Fitting an antibody to the helices of an Avibacterium pyruvate kinase

A lone tyrosine is the only aromatic residue in this site, a mostly helical surface where small side chains and cysteines lie among acids and bases. The target is pyruvate kinase from Avibacterium, possibly just one domain of it, and the binder is an antibody Fv.

Target: MLAEIPEIAQEEDIATLSDLKIYIVGMKDKIDDPLVQDKIEQLEEEMVASKEPKILILLGEKESDQSKAKVYFGEACDAGSQEGCDKYRELNEKGVK

Starting antibody: VH: EVQLQESGAELMKPGASVKISCKATGYFFTYFDMEWIKQRPGHSLEWIGEIEPGDGKTYYNEKVKGKVTFTADASSNTAYMQLSSLTSEDSAVYYCARENGPLDYWGQGTTLTVSS VL: DIELTQSPATLSVTPGDSVSLSCRASQSFSGELHWYQQKSHESPRLLIKYASTLMSGIPSRFSGSGSGTDFTLSINSVETEDFGVYFCQQSVSLPYTFGGGTKLDIK

The predicted pose of the binder on its target:
């Protein structure tokens, strides 16, 4: 178990704890175990609560629902990310509600 | 920290016009649409319309057609709502609110009283 | 226009009770339904977005559910700070509309 952590980090170019969290949340739809899905959803909620711009942008980019993606980008904008602001406005101008 | 600061309470006579301001701080004013909401005593919340501050586009509830005009000043981060031909039915609290999907931040409200 | 009907109009409870507030839409939509709390002499505050997503800083005793035409706000173990009026709002189409509100009162 502990010996596997470095191998996981090398495999996916996971350089930060934030990148690891995004990788785990991205696996949500690939896992059938309800207990694991509950833990992933809990992690996702914690990531949103962090208000870190990089996390919010990555969450928005992974989100398939454009309305939810737009909201993540707006929150990234509020956290000081110009990239978040630009992505938010692009979706808003397309008429995404 | 996102904040919306509205102008102070207004006491007006029927037939007059009034302009309510909403100053935005703590976010990029032109990136988010601004909504205006009316709340009369004993009534629910009523959407008046919205303005896109970046290009000045406006959308009004049909129920307020001809009553209301929205403007925005990007240099001062301030949105404005003008109400004309005031009647007692215009007596209400008026809120500005920022749209980010839902209305995530609200002004403190401006109380308008129209008395004969 | 999409009409939102909230029920009950008033709900009287003792702190510690669990409650559910109903919002029914006149037209079906996928989940662009938001919940706000308004305490006496205050502006509305966003609690839940998109039917079920709890806003940051809102206590976990609040939850939202529903889709289509029937939406519910639930409060598990009401606290004294929860008393006030609750509104639902749709952002599916213009004009945006609000429900009539449910007043949560102390019994």
């Amino acid at each position: 178990m502990l010996a596997e952590i470095p191998e996981i980090a090398q495999e996916e170019d996971i350089a930060t704890l934030s990148d690891l969290k995004i990788y785990i949340v991205g696996m949500k739809d690939k896992i059938d175990d309800p207990l694991v899905q509950d833990k992933i959803e809990q992690l996702e909620e914690e990531m949103v609560a962090s208000k870190e711009p990089k996390i919010l942008i990555l969450l928005g980019e992974k989100e398939s629902d454009q309305s939810k993606a737009k909201v993540y980008f707006g929150e990234a904008c509020d956290a000081g990310s110009q990239e978040g602001c630009d992505k938010y406005r692009e979706l808003n101008e397309k008429g995404v509600k | 920290e996102v904040q919306l600061q509205e102008s102070g309470a207004e006491l007006m006579k029927p037939g007059a016009s009034v302009k309510i301001s909403c100053k935005a701080t703590g976010y990029f004013f032109t990136y988010f649409d601004m909504e205006w909401i009316k709340q009369r005593p004993g009534h629910s919340l009523e959407w008046i319309g919205e303005i896109e501050p970046g290009d000045g586009k406006t959308y009004y509830n049909e129920k307020v057609k001809g009553k209301v005009t929205f403007t925005a000043d990007a240099s001062s981060n301030t949105a404005y709502m003008q109400l004309s031909s005031l009647t007692s039915e215009d007596s209400a609290v008026y809120y500005c609110a920022r749209e980010n999907g839902p209305l995530d931040y609200w002004g403190q409200g401006t109380t308008l009283t129209v008395s004969s | 226009d999409i009409e939102l009907t909230q029920s009950p109009a008033t709900l009287s409870v003792t702190p510690g009770d669990s409650v559910s507030l109903s919002c029914r839409a006149s037209q079906s939509f996928s989940g662009e339904l938001h919940w706000y709390q308004q305490k006496s002499h205050e502006s509305p505050r966003l609690l839940i977005k998109y039917a079920s997503t709890l806003m940051s800083g809102i206590p976990s005793r609040f939850s939202g559910s529903g889709s289509g035409t029937d939406f519910t706000l639930s409060i598990n173990s009401v606290e004294t700070e929860d008393f006030g009026v609750y509104f639902c709002q749709q952002s599916v189409s213009l004009p945006y509309t609000f429900g009539g509100g449910t007043k949560l009162d102390i019994k």

Every structure and binding effect described here is a computer prediction, not a measurement. Residues are numbered sequentially along each chain, not by an antibody convention. Each trial modifies the template, the best design so far, and is compared with it.

Trial 1 makes heavy-chain F28V, F32S and D33F in CDR-H1. Phe28 lies against target Cys77 and Cys85, Phe32 covers target Gly74, Cys77 and Tyr88, and Asp33 hydrogen-bonds to target Asn92. The variant is predicted to bind far worse, with no reliable placement on the target. Shrinking both rings probably removes much of the loop's nonpolar contact.

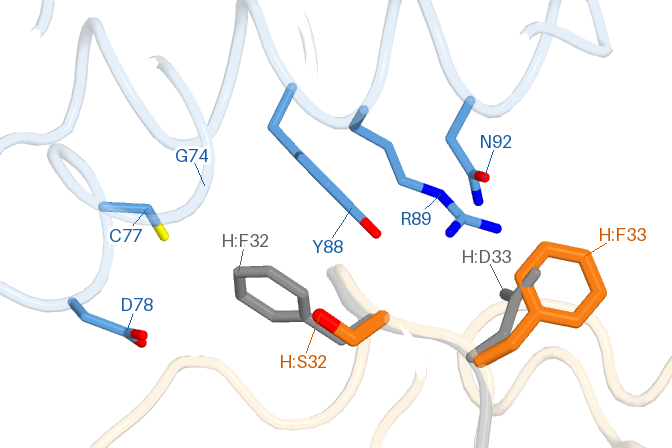
Heavy-chain D33F and F32S overlaid on the template pose near target Tyr88 and Asn92, with old side chains gray, new ones orange and target residues blue. Each close-up shows one of several predicted models, with close polar atoms joined by dashes; a bond that most other predictions lack is treated as absent in the text.

Trial 2 combines heavy-chain T30I with light-chain Y50S and Y96T. Thr30 has no stable contact, Tyr50 rests on target Val71, and Tyr96 grazes target Lys97. Computed binding drops sharply, and the pose becomes uncertain. One plausible cause is that serine is too small to cover the valine.

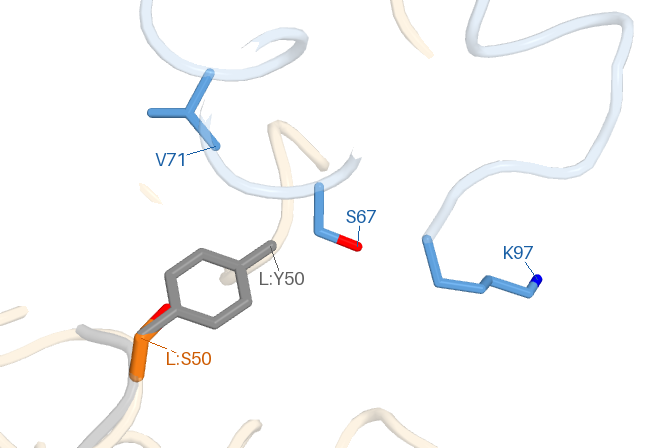
Light-chain Y50S overlaid on the template pose near target Ser67 and Val71.

In trial 3, heavy-chain Y31H accompanies F32M. Tyr31 hydrogen-bonds to target Gln82 and Asp86 and leans on Cys85 and Arg89, while Phe32 occupies the patch by target Tyr88. The modelled interaction gets much weaker, with no trustworthy pose. Histidine has less reach than tyrosine, and methionine lacks a flat face; either could matter.

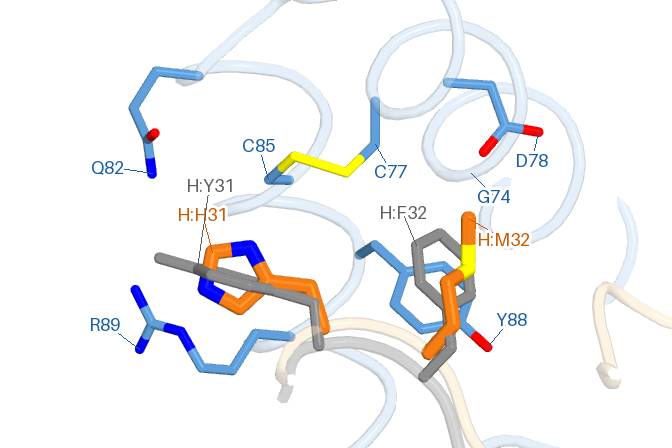
Heavy-chain Y31H and F32M near target Cys77, Cys85 and Tyr88.

Trial 4 brings heavy-chain F28Y and F32P, with light-chain Y96L. Both phenylalanines touch target Cys77, and Tyr96 only brushes target Lys97. This design comes out far behind in the prediction and cannot be placed with confidence. Proline removes an aromatic ring and constrains the backbone, which may distort the loop.

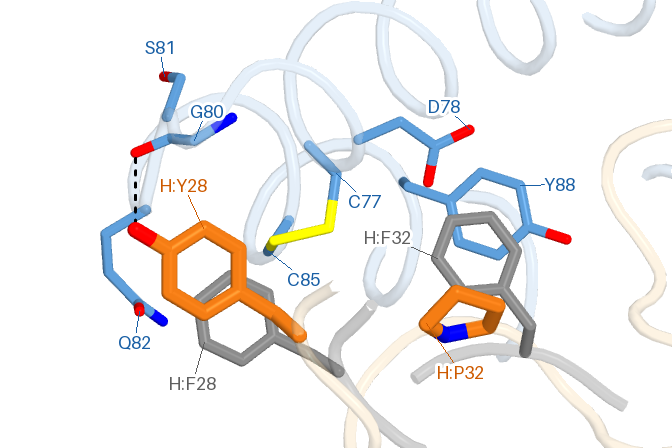
Heavy-chain F28Y and F32P near target Cys77, Cys85 and Tyr88.

Trial 5 pairs heavy-chain F32G with light-chain Y50N, replacing the rings over target Gly74 and Val71, respectively. Predicted affinity decreases greatly, and no dependable pose emerges. Neither glycine nor polar asparagine seems likely to cover this nonpolar stretch of helix.

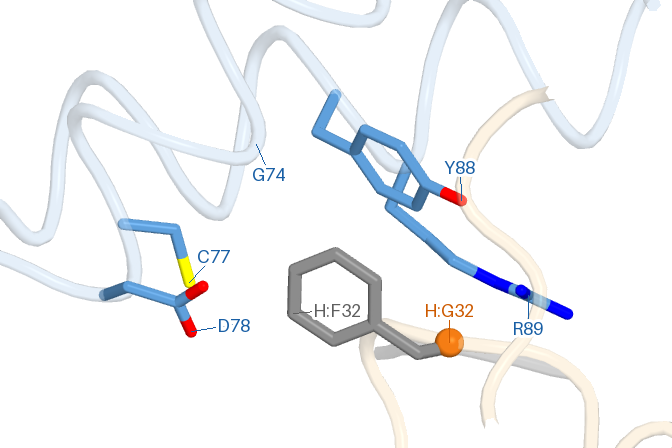
Heavy-chain F32G overlaid on the template pose near target Gly74, Cys77 and Tyr88.

Trial 6 sets heavy-chain F32S, on that same glycine patch, beside light-chain S56M, whose serine just reaches target Ala49 and Lys51. Computed binding goes far down, leaving the pose unresolved. Since Ser56 is peripheral, suspicion falls on losing Phe32. Glycine has no side chain, so it leaves room on the target helix for a ring to lie flat.

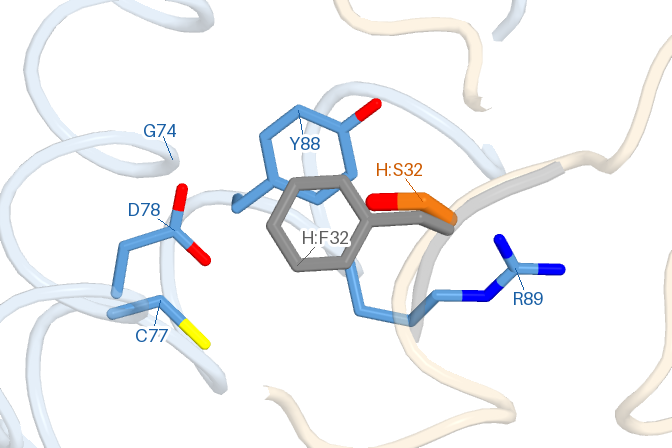
Heavy-chain F32S overlaid on the template pose near target Gly74, Cys77 and Tyr88.

For trial 7, the substitutions are heavy-chain Y31K and light-chain Y50R, whose tyrosines lie on target Arg89 and Val71, respectively, among other contacts for Tyr31. The antibody is predicted to bind much worse and finds no convincing position. The new positive charges may be unwelcome near target Arg89 and Lys68.

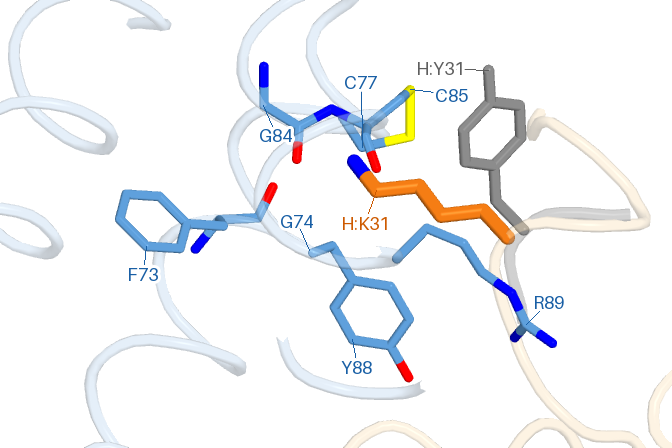
Heavy-chain Y31K overlaid on the template pose near target Cys85, Tyr88 and Arg89.

Trial 8 turns to CDR-H3 with heavy-chain R98K and N100W. Arg98 forms a salt bridge with target Asp78, and Asn100 sits against target Val71. The modelled interaction weakens greatly, and the pose is unreliable. Lysine keeps the charge but lacks arginine's forked tip, and tryptophan may crowd the helix.

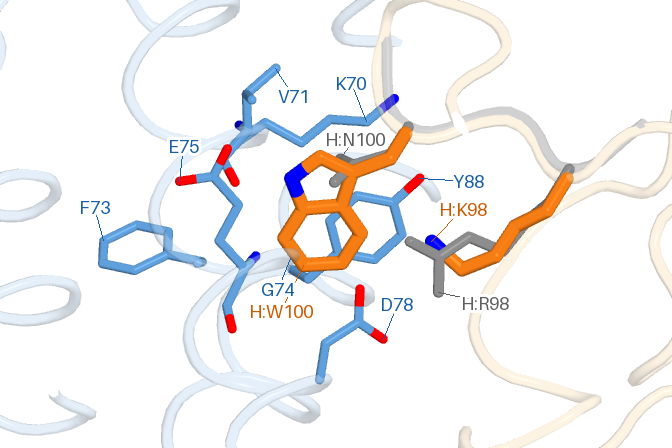
Heavy-chain N100W and R98K overlaid on the template pose near target Val71 and Asp78.

Trial 9 makes heavy-chain D33Y and D104Y, plus light-chain S93Q. Asp33 bonds to target Asn92, Asp104 sits near the like charge of target Asp78, and Ser93 has no lasting contact. Predicted affinity increases, and all three substitutions enter the template.

Tyr33 now rests on Asn92, Tyr104 lies against target Glu75 and hydrogen-bonds to it, and Gln93 stays clear of the target. Heavy-chain Tyr31 loses its bond to target Gln82 but gains a backbone-mediated one to Asn92. Relief of the repulsion near Asp78 is a likely contributor.

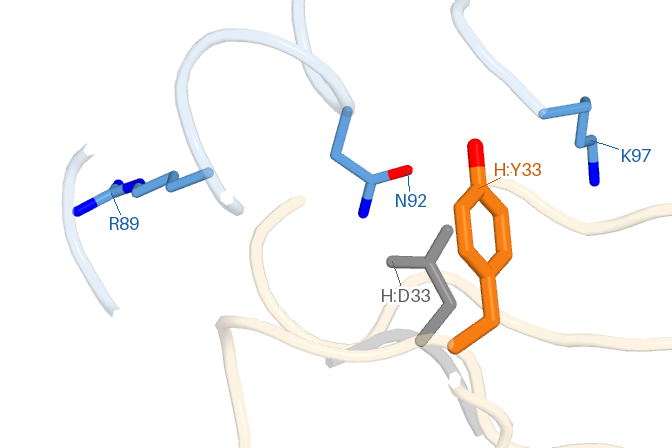
Heavy-chain D33Y near target Arg89, Asn92 and Lys97.

Trial 10 introduces heavy-chain F28R, Y31S and Y105R. Here Phe28 touches target Gln82 and Cys85, Tyr31 spans target Cys85, Arg89 and Asn92, and Tyr105 lies on target Asp78 with a hydrogen bond. The variant comes out behind in the prediction. Arg28 gains a bond to Gln82, but Ser31 only skims the surface, Arg105 holds no contact, and heavy-chain Tyr104 lets go of target Glu75. The lost tyrosine contacts apparently outweigh the new bond.

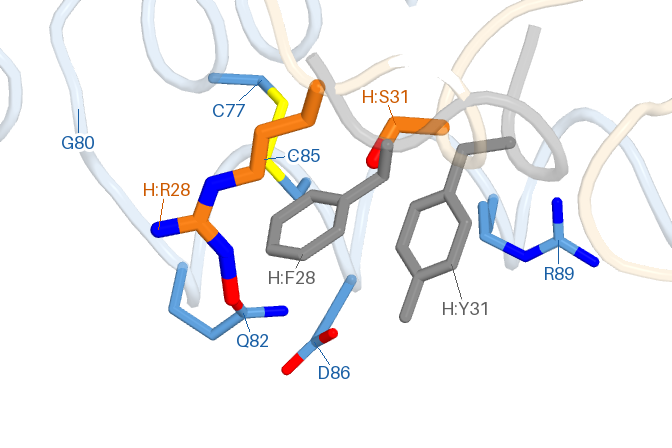
Heavy-chain Y31S and F28R near target Gln82, Cys85 and Arg89.

Trial 11 combines heavy-chain E50W with light-chain G31D. Glu50 has a salt bridge to target Lys97, while Gly31 makes no regular contact. Computed binding goes up, and both are carried forward. Trp50 lies against Lys97, Asp31 pairs with target Lys68, and light-chain Tyr50 also settles against Lys68. Lysine offers a hydrocarbon stem for rings and a charged tip for acids, and this pair plausibly uses both features.

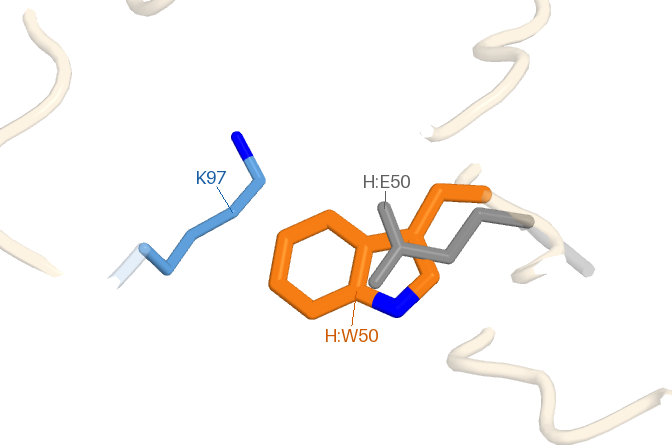
Heavy-chain E50W beside target Lys97.

Trial 12 makes heavy-chain Y33T and R98Y, with light-chain K49M. Tyr33 touches target Asn92 and Lys97, while Arg98 and Lys49 form salt bridges with target Asp78 and Glu75, respectively. The design is predicted to bind far worse, without a credible pose. Leaving those acids without their positive partners is the likeliest explanation.

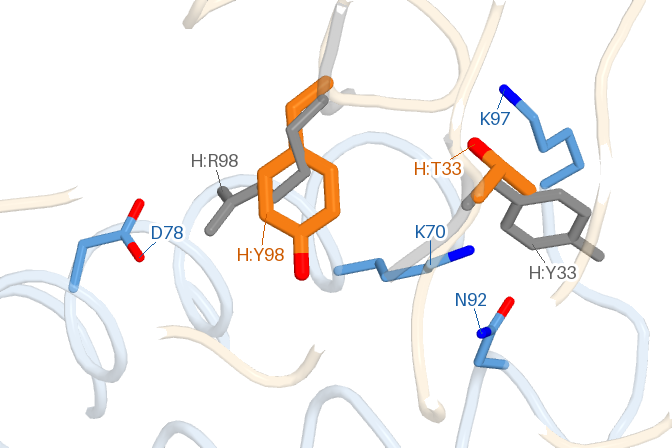
Heavy-chain Y33T and R98Y overlaid on the template pose near target Asp78, Asn92 and Lys97.

In trial 13, heavy-chain G101S joins Y104D. Gly101 lightly touches target Val71 and Lys97, and Tyr104 bonds to target Glu75. Predicted affinity falls steeply. Ser101 presses on Val71, and Asp104 again sits near target Asp78. Heavy-chain Asn100 loses Val71 and Phe32 loses target Gly74, although heavy-chain Glu99 gains a salt bridge to target Lys70. Renewed repulsion, perhaps with crowding from serine, seems to unsettle the center of the interface.

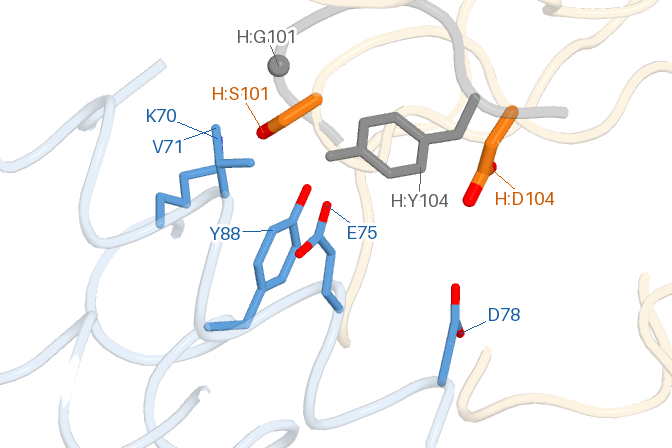
Heavy-chain Y104D and G101S near target Val71, Glu75 and Asp78.

Trial 14 makes heavy-chain F28L and Y33D, where Phe28 touches target Cys85 and Tyr33 lies on target Asn92 and Lys97. The modelled interaction gets stronger, so this becomes the template.

Leu28 keeps the cysteine contact. The restored Asp33 bonds to Asn92 and forms a salt bridge with Lys97, which heavy-chain Glu52 now also pairs with. Heavy-chain Tyr31 trades its Asn92 bond for one to target Asp86. With heavy-chain Glu50 gone, the lysine may be freer to meet these acids, so the best residue at 33 could depend on its neighbors.

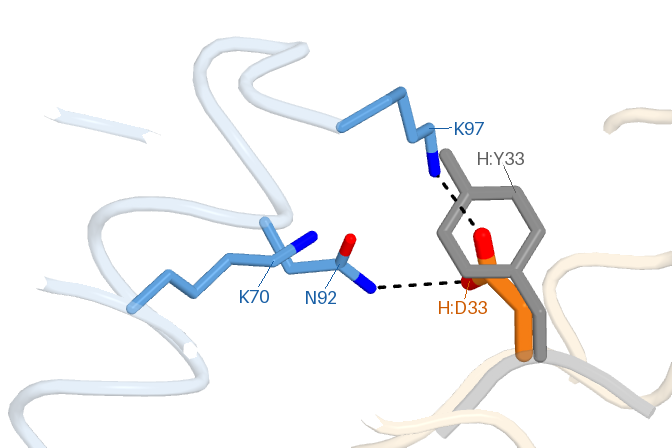
Heavy-chain Y33D near target Asn92 and Lys97.

Trial 15 groups heavy-chain F32W and R98K with light-chain Y96Q. The old residues cover target Gly74, pair with target Asp78 and graze target Lys97, respectively. Computed binding plunges, and the model cannot settle on a pose. Although both heavy-chain changes look conservative, tryptophan may be too broad and lysine too short.

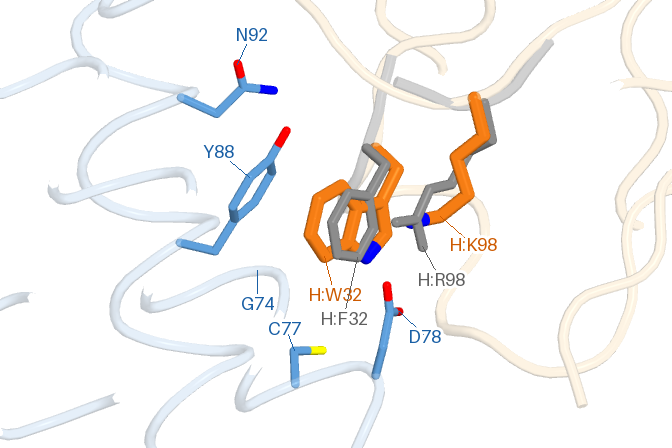
Heavy-chain F32W and R98K overlaid on the template pose near target Gly74, Asp78 and Tyr88.

Trial 16 makes heavy-chain Y104I and Y105F, replacing tyrosines that hydrogen-bond to target Glu75 and Asp78. Predicted affinity is essentially unchanged, and the template stays. Ile104 has no stable contact and Phe105 hardly reaches Asp78, so both bonds appear dispensable. Avoiding negative charge at 104 may matter more than bonding from it.

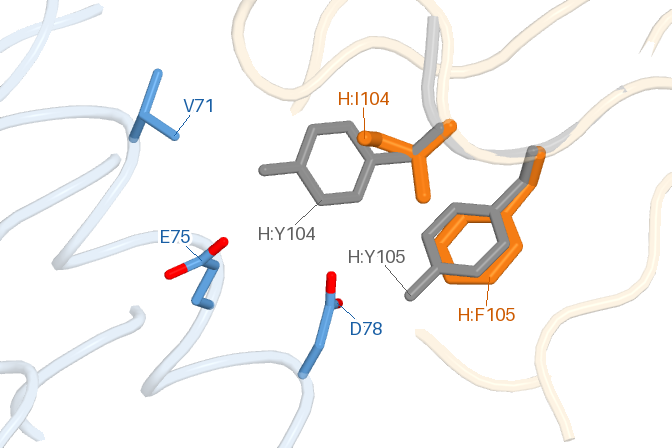
Heavy-chain Y105F and Y104I near target Glu75 and Asp78.

Trial 17 applies the reversions heavy-chain W50E and light-chain D31G, at residues engaging target Lys97 and Lys68, respectively. The variant is predicted to bind worse. Neither replacement holds a contact, and heavy-chain Tyr31 and Glu99 lose their bonds to target Asp86 and Tyr88. This supports Trp50 and Asp31 as a pair, without separating their contributions.

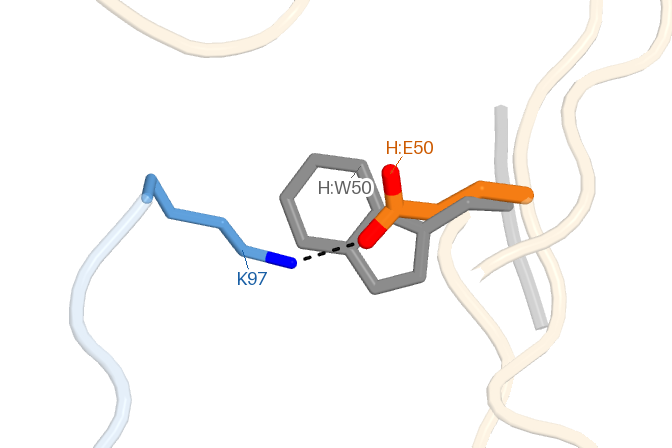
Heavy-chain W50E beside target Lys97.

Trial 18 combines heavy-chain F32Y and Y104T. Phe32 covers target Gly74, Cys77 and Tyr88, and Tyr104 bonds to target Glu75. Computed binding goes down. Tyr32 keeps the packing and adds bonds to target Asp78 and the Gly74 backbone, but Thr104 has no firm contact, heavy-chain Tyr105 leaves Asp78, and heavy-chain Tyr31 loses target Asp86. The added hydroxyl may disrupt existing partnerships, though the threonine could also be responsible.

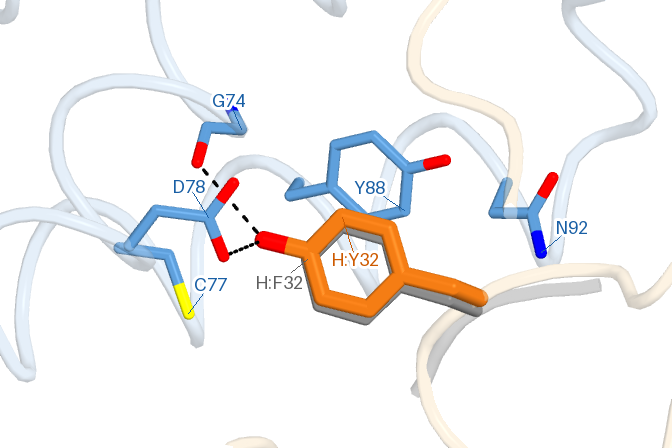
Heavy-chain F32Y near target Gly74, Asp78 and Tyr88.

The best design is that of trial 14, which has a confidently modelled interface and is predicted to bind far better than the start. It carries heavy-chain F28L, E50W and D104Y, and light-chain G31D and S93Q.

Final antibody: VH: EVQLQESGAELMKPGASVKISCKATGYLFTYFDMEWIKQRPGHSLEWIGWIEPGDGKTYYNEKVKGKVTFTADASSNTAYMQLSSLTSEDSAVYYCARENGPLYYWGQGTTLTVSS VL: DIELTQSPATLSVTPGDSVSLSCRASQSFSDELHWYQQKSHESPRLLIKYASTLMSGIPSRFSGSGSGTDFTLSINSVETEDFGVYFCQQSVQLPYTFGGGTKLDIK

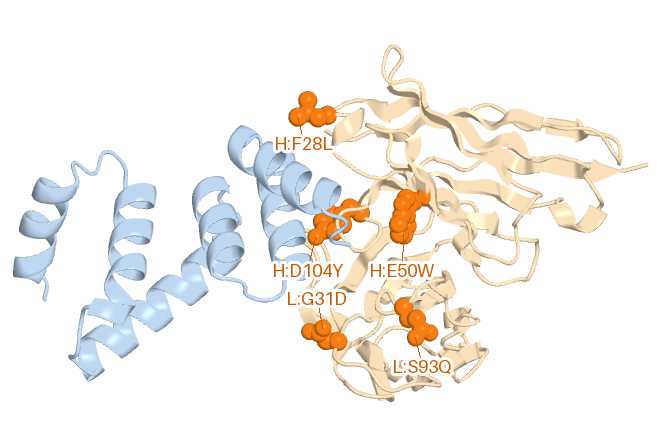
The final complex, with the target pale blue, the antibody pale orange and side chains that differ from the start as orange spheres.

Since substitutions always came in groups, single-position preferences are inferences. The predictions favor phenylalanine at heavy-chain 32 over target Gly74, Cys77 and Tyr88, with tyrosine at heavy-chain 31 along target Cys85 and Arg89. Leucine suffices at heavy-chain 28. Target Val71 is well served by heavy-chain Asn100 and light-chain Tyr50.

Around that core, the predictions favor matched charges: heavy-chain Arg98 for target Asp78, light-chain Lys49 for target Glu75, light-chain Asp31 for target Lys68, and heavy-chain Asp33 and Glu52, alongside Trp50, for target Lys97. They disfavor an acid at heavy-chain 104, where tyrosine or isoleucine can serve, as well as designs that shrink or enlarge the central phenylalanine or replace the arginine facing Asp78.